# Redesigning a nanobody against a DNA transposition protein

Target, a DNA transposition protein from Betaproteobacteria: MKLEQVEYLLPEMARLIATLIGLPRTLSLIEAWGGTTFPVSKNKRRDGQIRYDALAEVVGVEAADILTRHFGGEVLAIPRCAAAMREVRDRMIRAEFDAMTREHAALFAANQLARKYQMTERNVWLVLKKADQLADSTQPALF

Starting nanobody, numbered sequentially along the chain: EVQLVESGGGLVQAGGSLRLSCVASGIIASSDSLAWYRQPPGNERDWVATIWLSNTRYADSVKGRFTVSRDNAKNTLYLQMNSLEPEDTATYYCWDTDNNIWGQGTLVTVSS

The predicted pose of the binder on its target:
């Protein structure tokens, strides 16, 4: 499967959130609160500050600010799609590793990807070892 | 170390066009989620446009006037801004959303 096509494994709301705050922070949100709703406060008064603090603890302050600006005053329906989001992440990791290792050492690439996707280096290597098994399944032109 | 560097800002008359560039410098991780934000004077930072994988999205205020694009060969994110209005005056930032890396910003001033 081409990298550009993997996003269609995700519900629209998951794609929107990832567009706004990036995949690693969206995955944190989905893992923490997938299948629930979250009222996003318009302001940081007492009740709004409590909800904001909870959001910022999951996704970080910058992402919490972005979500508040975009969804303030709405109830955010958080999709239950952690497995699909991890699959998208893993395909992004494989494609980015291939691109990075054209000009950089493999250990450097794995380290950078682990930090970017908030994973251990071991888990990055496990994702990369699965590449042979996945290359035959969908869109081999990219892999 | 990876840094994002914006360029192409400046003074332009209303109705005019500018193209902003955002170039990754240093050691580059390929990013599939790149965004433009802007901060009008005295206001909070607002989302403008994002390219994520094959998906492009735009804030309602810029749809039809702005186009985000990416040149992977040059590791460059572009924002083509047409039909500029004074309300588009802001410092424009690029953001690598997955790496959480911001550029330093480039100022766009649209005069009437």
């Amino acid at each position: 499967m081409k990298l550009e096509q993997v996003e269609y494994l995700l519900p629209e709301m998951a794609r929107l959130i990832a567009t706004l705050i990036g995949l690693p922070r969206t995955l944190s949100l989905i893992e923490a609160w997938g299948g629930t709703t979250f009222p996003v406060s318009k302001n940081k008064r007492r009740d709004g500050q409590i909800r904001y603090d909870a959001l910022a603890e999951v996704v970080g302050v910058e992402a919490a600010d972005i979500l508040t600006r975009h969804f303030g005053g709405e109830v955010l329906a958080i999709p239950r799609c952690a497995a699909a989001m991890r699959e998208v992440r893993d395909r992004m990791i494989r494609a980015e590793f291939d691109a990075m290792t054209r000009e950089h050492a493999a250990l450097f690439a794995a380290n950078q990807l682990a930090r970017k996707y908030q994973m251990t280096e071991r888990n990055v290597w496990l994702v990369l070892k699965k590449a042979d098994q996945l290359a035959d399944s969908t869109q081999p032109a990219l892999f | 170390e990876v840094q994002l560097v914006e360029s192409g800002g400046g003074l332009v008359q209303a109705g005019g066009s500018l193209r902003l560039s955002c170039v990754a410098s240093g050691i580059i991780a390929s990013s599939d989620s790149l965004a433009w934000y802007r901060q009008p004077p005295g206001n909070e930072r607002d989302w403008v446009a994002t390219i994520w994988l094959s998906n492009t999205r735009y804030a309602d205020s810029v749809k039809g006037r702005f186009t985000v694009s990416r040149d992977n060969a040059k590791n460059t994110l572009y924002l083509q801004m047409n039909s500029l209005e004074p309300e588009d005056t802001a410092t424009y930032y690029c953001w690598d959303t997955d790496n959480n890396i911001w550029g330093q910003g480039t100022l766009v001033t649209v005069s009437s």

All structures and binding changes described here were computed, and none was measured.

## Round 1

The substitutions I27->Y, S54->P and N99->P together made computed binding go down sharply, leaving no reliable pose. In the starting design, binder I27 in CDR1 lay against target H104 and F108, and binder N99 in CDR3 against target K116. Binder S54 in CDR2 hydrogen-bonded to target E4 and E7, which a proline side chain cannot do. The starting design remained the template, the best design so far.

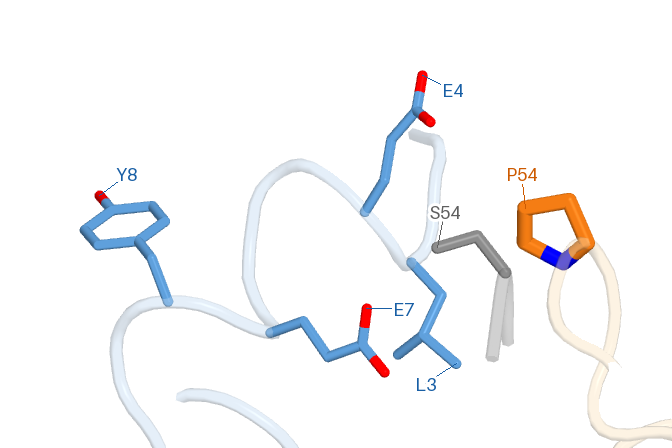
S54->P near target E4 and E7, with the old side chain gray, the new one orange and target residues blue. These views use one predicted model apiece and draw its polar contacts as dashes; a bond that most other predictions lack is treated as absent in the text.

## Round 2

Combining D32->N, N55->S and T97->V gave a better predicted binder, which became the template. Binder D32 in CDR1 had sat near the like charge of target E96, whereas neutral asparagine hydrogen-bonded to target K116. In CDR2, the new serine replaced a glancing contact with hydrogen bonds to target E7. In CDR3, valine kept the backbone bond to target R25 and added nonpolar contact with I21. Any of these could have contributed.

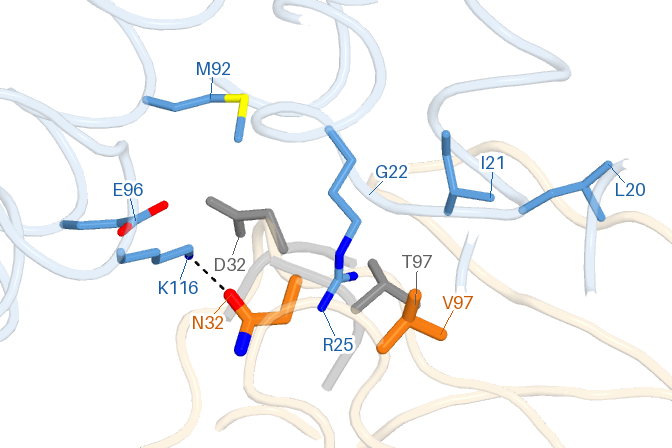
T97->V and D32->N with target I21, R25, E96 and K116.

## Round 3

W95->I, at the base of CDR3, was predicted to improve binding and was carried forward. The tryptophan had rested on target I66, while isoleucine made no lasting target contact. Elsewhere, binder I27 gained contact with target M100, and binder W52 and L53 with target M92. Removing the bulky ring may have let the nanobody settle more favorably.

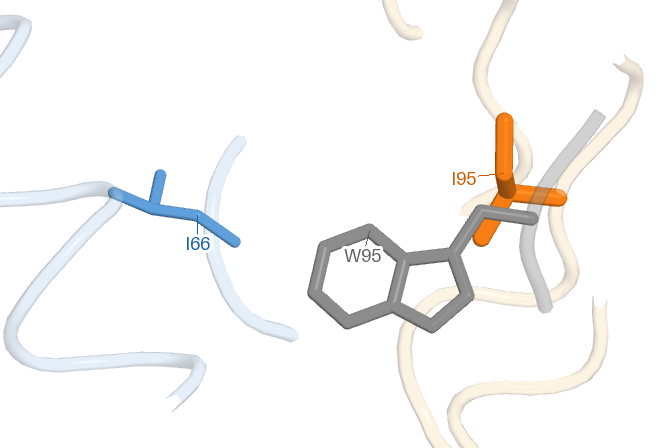
W95->I beside target I66.

## Round 4

With S33->T, L53->G and R57->F, the modelled interface deteriorated severely and no dependable pose emerged. Binder S33 in CDR1 had hydrogen-bonded to the backbone of target A18 and T19. In CDR2, L53 had touched target L3, E7 and M92, and R57 had lain along target L16 and L20. Glycine removed the leucine's packing surface, one possible cause among several.

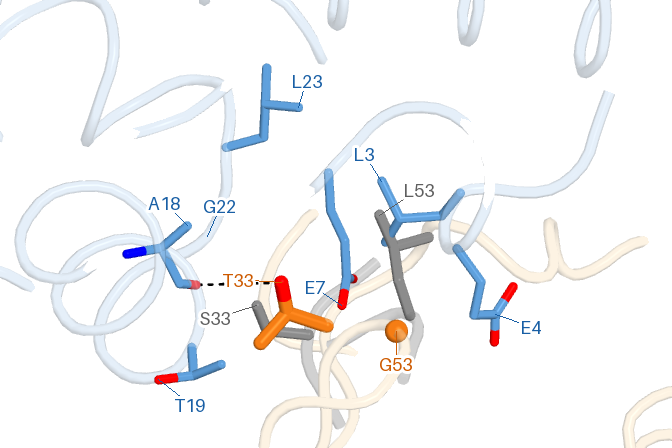
L53->G and S33->T with target L3, E7, A18 and T19.

## Round 5

I27->Y, S55->Y and V97->D produced a much poorer predicted binder that could not be placed with certainty. Binder I27 had contacted target M100 and H104. Tyrosine may have been too large for binder S55's place beside target E7, and aspartate would have put a charge where binder V97 met the nonpolar target I21.

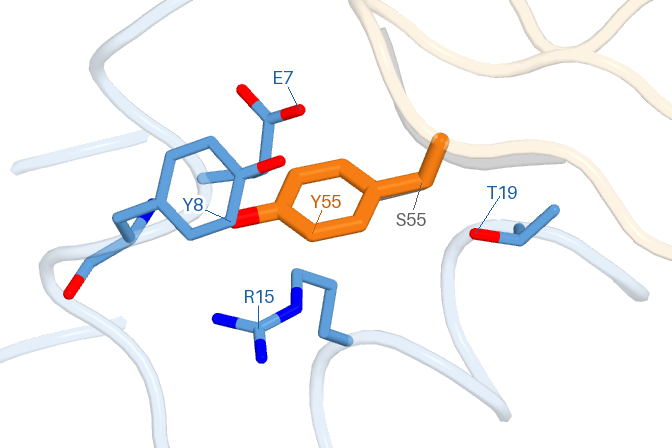
S55->Y laid onto the earlier design's pose, near target E7, Y8 and R15.

## Round 6

Computed binding went far down with N32->H, S54->T and S55->G, and the pose became uncertain. All three binder positions had supplied hydrogen bonds: N32 to target K116, S54 to target E7 and Y8, and S55 to E7. Disturbing these polar contacts together may have cost too much.

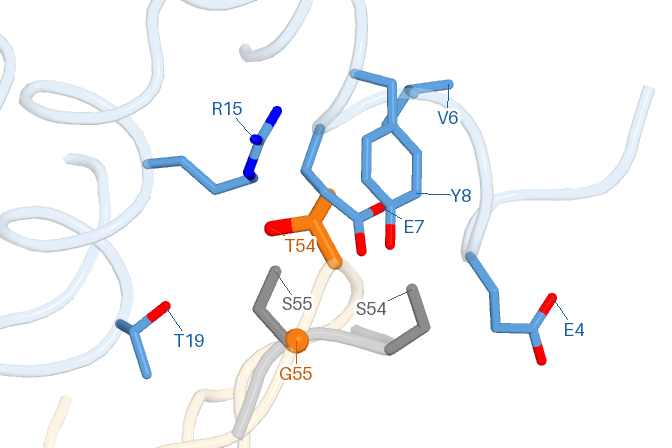
S54->T and S55->G laid onto the earlier design's pose, near target E7 and Y8.

## Round 7

The single substitution V97->M was predicted to impair binding, so valine stayed. Methionine preserved the contact with target I21 and the backbone bond to target R25, and also reached I66. These contacts did not explain the decline, although a flexible side chain generally costs more to immobilize than a branched one.

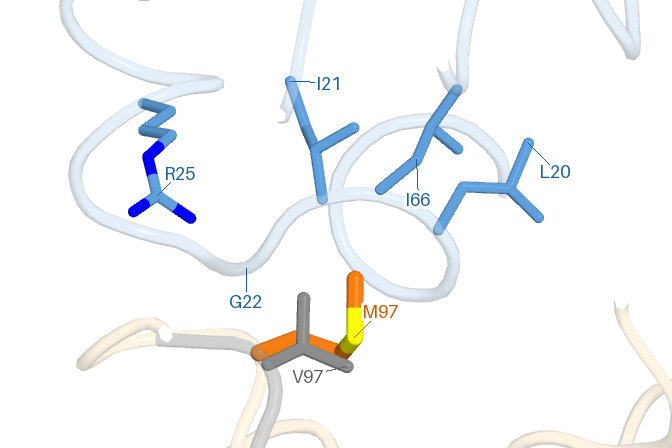
V97->M among target I21, R25 and I66.

## Round 8

L53->V, S54->I and S55->G, all in CDR2, made the modelled interface deteriorate greatly, with no trustworthy pose. Valine shortened the side chain that had reached target L3, E7 and M92. The other substitutions removed both binder hydroxyls bonded to target E7, perhaps leaving its carboxylate short of partners.

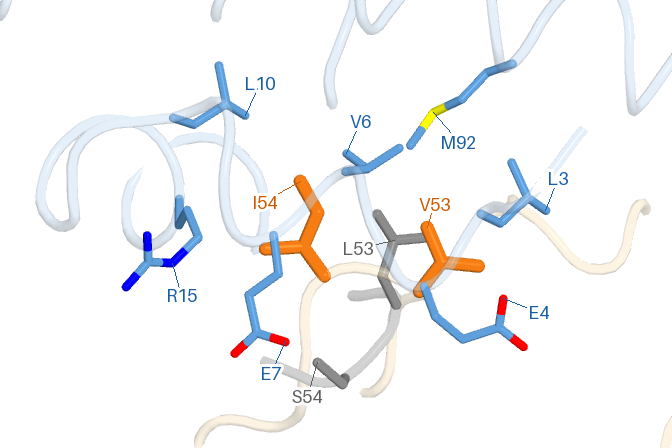
L53->V and S54->I near target L3, E7 and M92.

## Round 9

On its own, W52->N gave a far poorer predicted binder with no well-defined pose. This CDR2 tryptophan had nestled among target E7, L10, R15, A18, T19, L23, V88 and M92. A small polar amide could hardly fill that largely nonpolar site, suggesting that the ring anchored the interface.

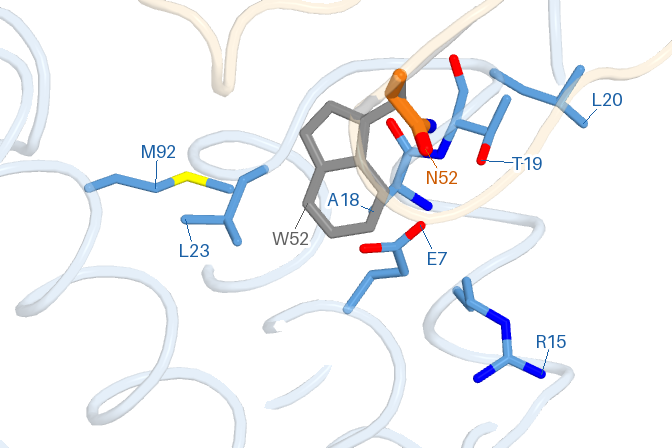
W52->N laid onto the earlier design's pose, near target R15, A18, L23 and M92.

## Round 10

T50->A, S55->A and D98->S were predicted to impair binding strongly. The CDR2 alanines only grazed target T19 and E7, where threonine had packed and serine had hydrogen-bonded, respectively. In CDR3, the new serine touched target P24 but lacked the aspartate's backbone bond to target R25. Binder S31 also lost target M92 and E96, so the losses were widespread.

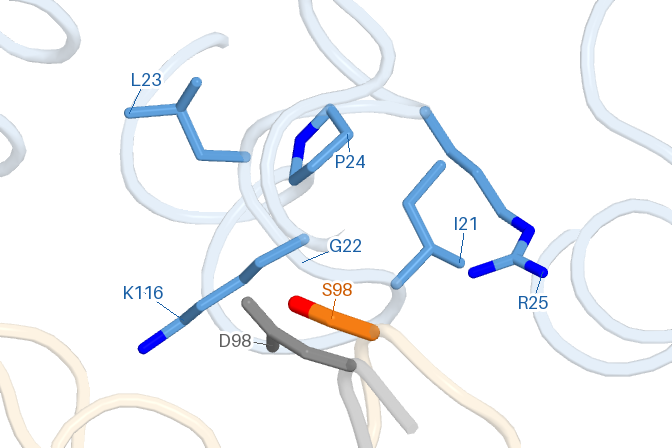
D98->S near target P24, R25 and K116.

## Round 11

Under L53->H, S54->H and N100->Y, computed binding went down steeply and no convincing pose remained. The histidine rings may have fitted poorly around target L3 and E7, where leucine and serine had sat. Tyrosine displaced binder N100 in CDR3, which had hydrogen-bonded to target E62.

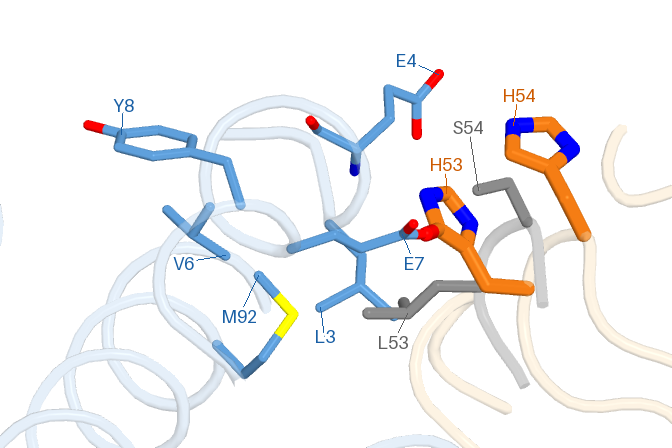
L53->H and S54->H near target L3, E7 and Y8.

## Round 12

The modelled interface deteriorated markedly with S33->Y, S55->V and R57->Q. Tyrosine hydrogen-bonded to the target backbone from T19 to G22, and glutamine added target T19 to the arginine's contacts. Valine touched target E7 and R15 but lost the serine's hydrogen bonds. Binder I27, A29 and S31 each lost a contact, so the larger residue at position 33 may have displaced CDR1.

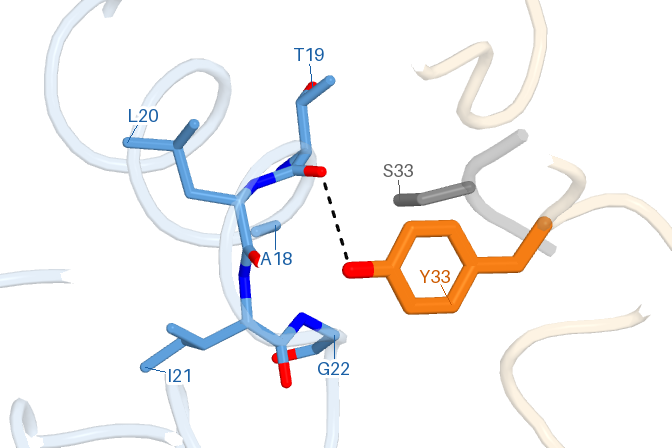
S33->Y beside target A18 to G22.

## Round 13

S33->R, L53->Y and D98->Y yielded a much poorer predicted binder whose placement was unresolved. Each substitution added bulk at an existing contact: binder S33 against the backbone of target A18 and T19, L53 against target L3, E7 and M92, and D98 at target R25. Crowding was a plausible cause.

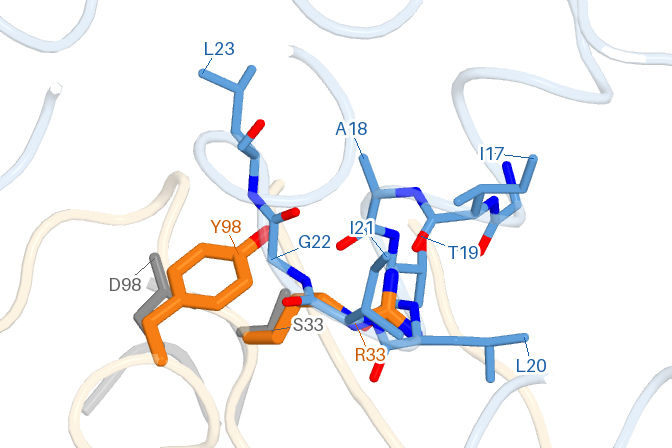
S33->R and D98->Y laid onto the earlier design's pose, near target A18, T19 and L23.

## Round 14

Computed binding went up with I28->L, R57->V and V97->I, and this variant became the template. Binder position 28 in CDR1 had no persistent target contact before or after. Valine 57 offered an uncharged surface to target L16, T19 and L20. Isoleucine 97 kept target I21 and the backbone bond to R25 while reaching I66. Methionine had made those same contacts in round 7, so reaching I66 could not by itself explain the gain.

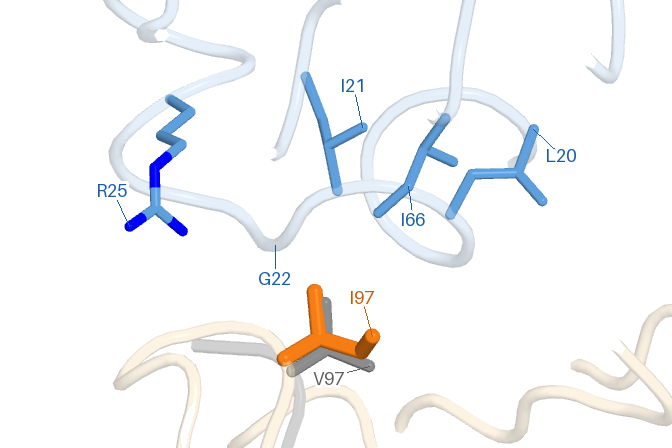
V97->I among target I21, R25 and I66.

## Round 15

S54->D left computed binding essentially unchanged, and the template kept its serine. Aspartate retained the backbone bond to target E7 but exchanged the side-chain bond for a close approach of like charges. Binder S55 gained a hydrogen bond to target T19, while binder D98 lost its bond to target R25. The serine hydroxyl at position 54 thus seemed dispensable.

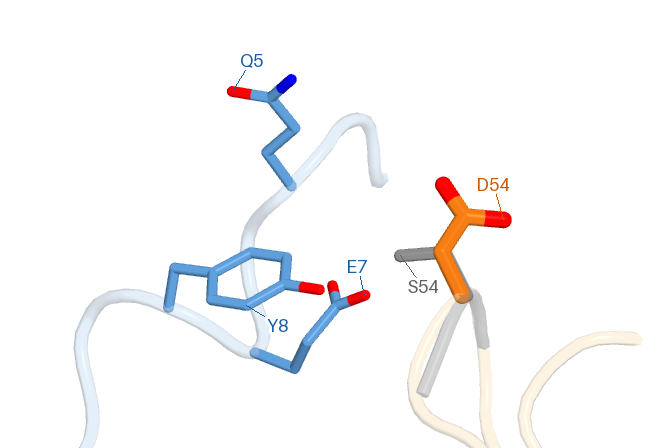
S54->D near target Q5, E7 and Y8.

## Round 16

Together, S33->H, W52->L and I97->N were predicted to impair binding severely, and no credible pose was found. Histidine added bulk beside target A18 and T19, leucine shrank the binder's tryptophan anchor, and asparagine brought a polar group to the position facing target I21 and I66. Their separate effects could not be distinguished.

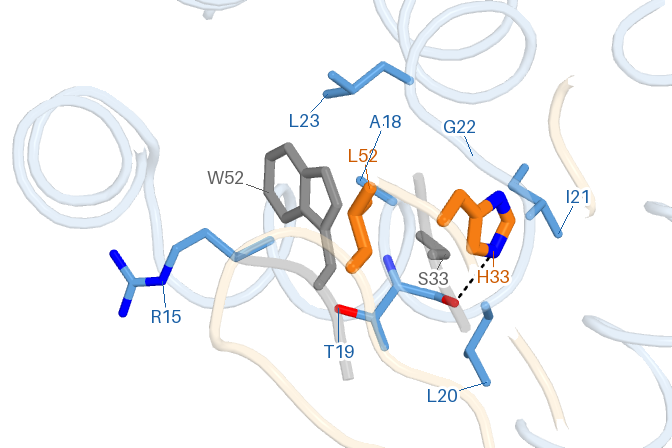
W52->L and S33->H near target R15, A18, T19 and L23.

## Round 17

W52->R alone made a far poorer predicted binder. Arginine formed a salt bridge with target E7 and still touched A18 and T19, but lost the tryptophan's contacts with target L10, R15, L23 and V88. Binder S54 also lost its bonds to E7. The charge pair apparently could not replace the ring's broad packing.

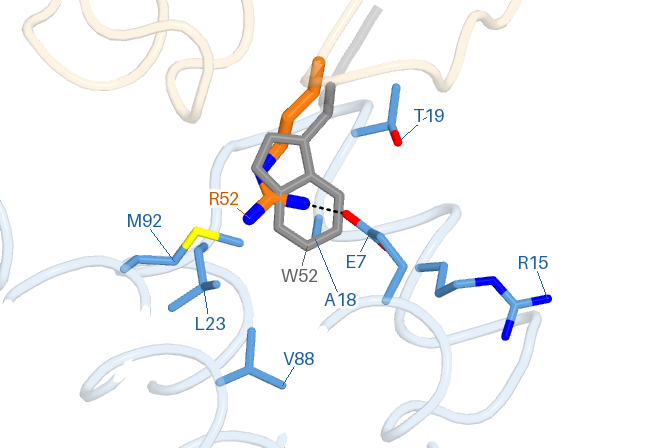
W52->R among target E7, A18, T19, L23 and V88.

## The final design

The best design overall came from round 14: EVQLVESGGGLVQAGGSLRLSCVASGILASSNSLAWYRQPPGNERDWVATIWLSSTVYADSVKGRFTVSRDNAKNTLYLQMNSLEPEDTATYYCIDIDNNIWGQGTLVTVSS

It carried I28->L, D32->N, N55->S, R57->V, W95->I and T97->I. It was a far better predicted binder than the starting nanobody, and its interface was modelled with confidence.

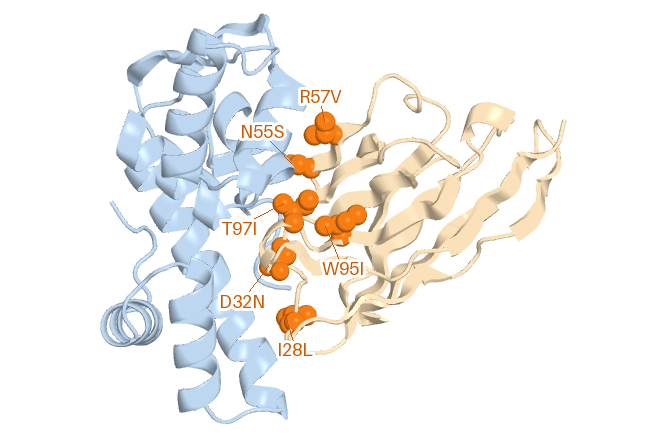
The final complex, with the target pale blue, the binder pale orange and side chains that differ from the start as orange spheres.

## What the target wants

The predictions most clearly favor tryptophan at binder position 52, filling the site lined by target L10, A18, L23 and V88. Around it, they favor aliphatic side chains: binder L53 against target L3, V57 against target L16 and L20, and I97 against target I21 and I66. At position 95, isoleucine is preferred to tryptophan despite making no steady contact.

The favored polar contacts come from small side chains and the backbone. Binder S33 bonds to the backbone of target A18 and T19, S31 to target E96 and K116, N32 to K116, and N100 to target E62. The binder backbone meets target E7 at position 54, where serine and aspartate both serve, and target R25 at positions 97 and 98.

Single substitutions argue against asparagine or arginine at binder position 52 and methionine at 97. Combined substitutions suggest, less firmly, avoiding larger residues at 33, replacements for L53 or S55, and aspartate or asparagine at 97. Added contacts or a new salt bridge do not by themselves make a better predicted binder.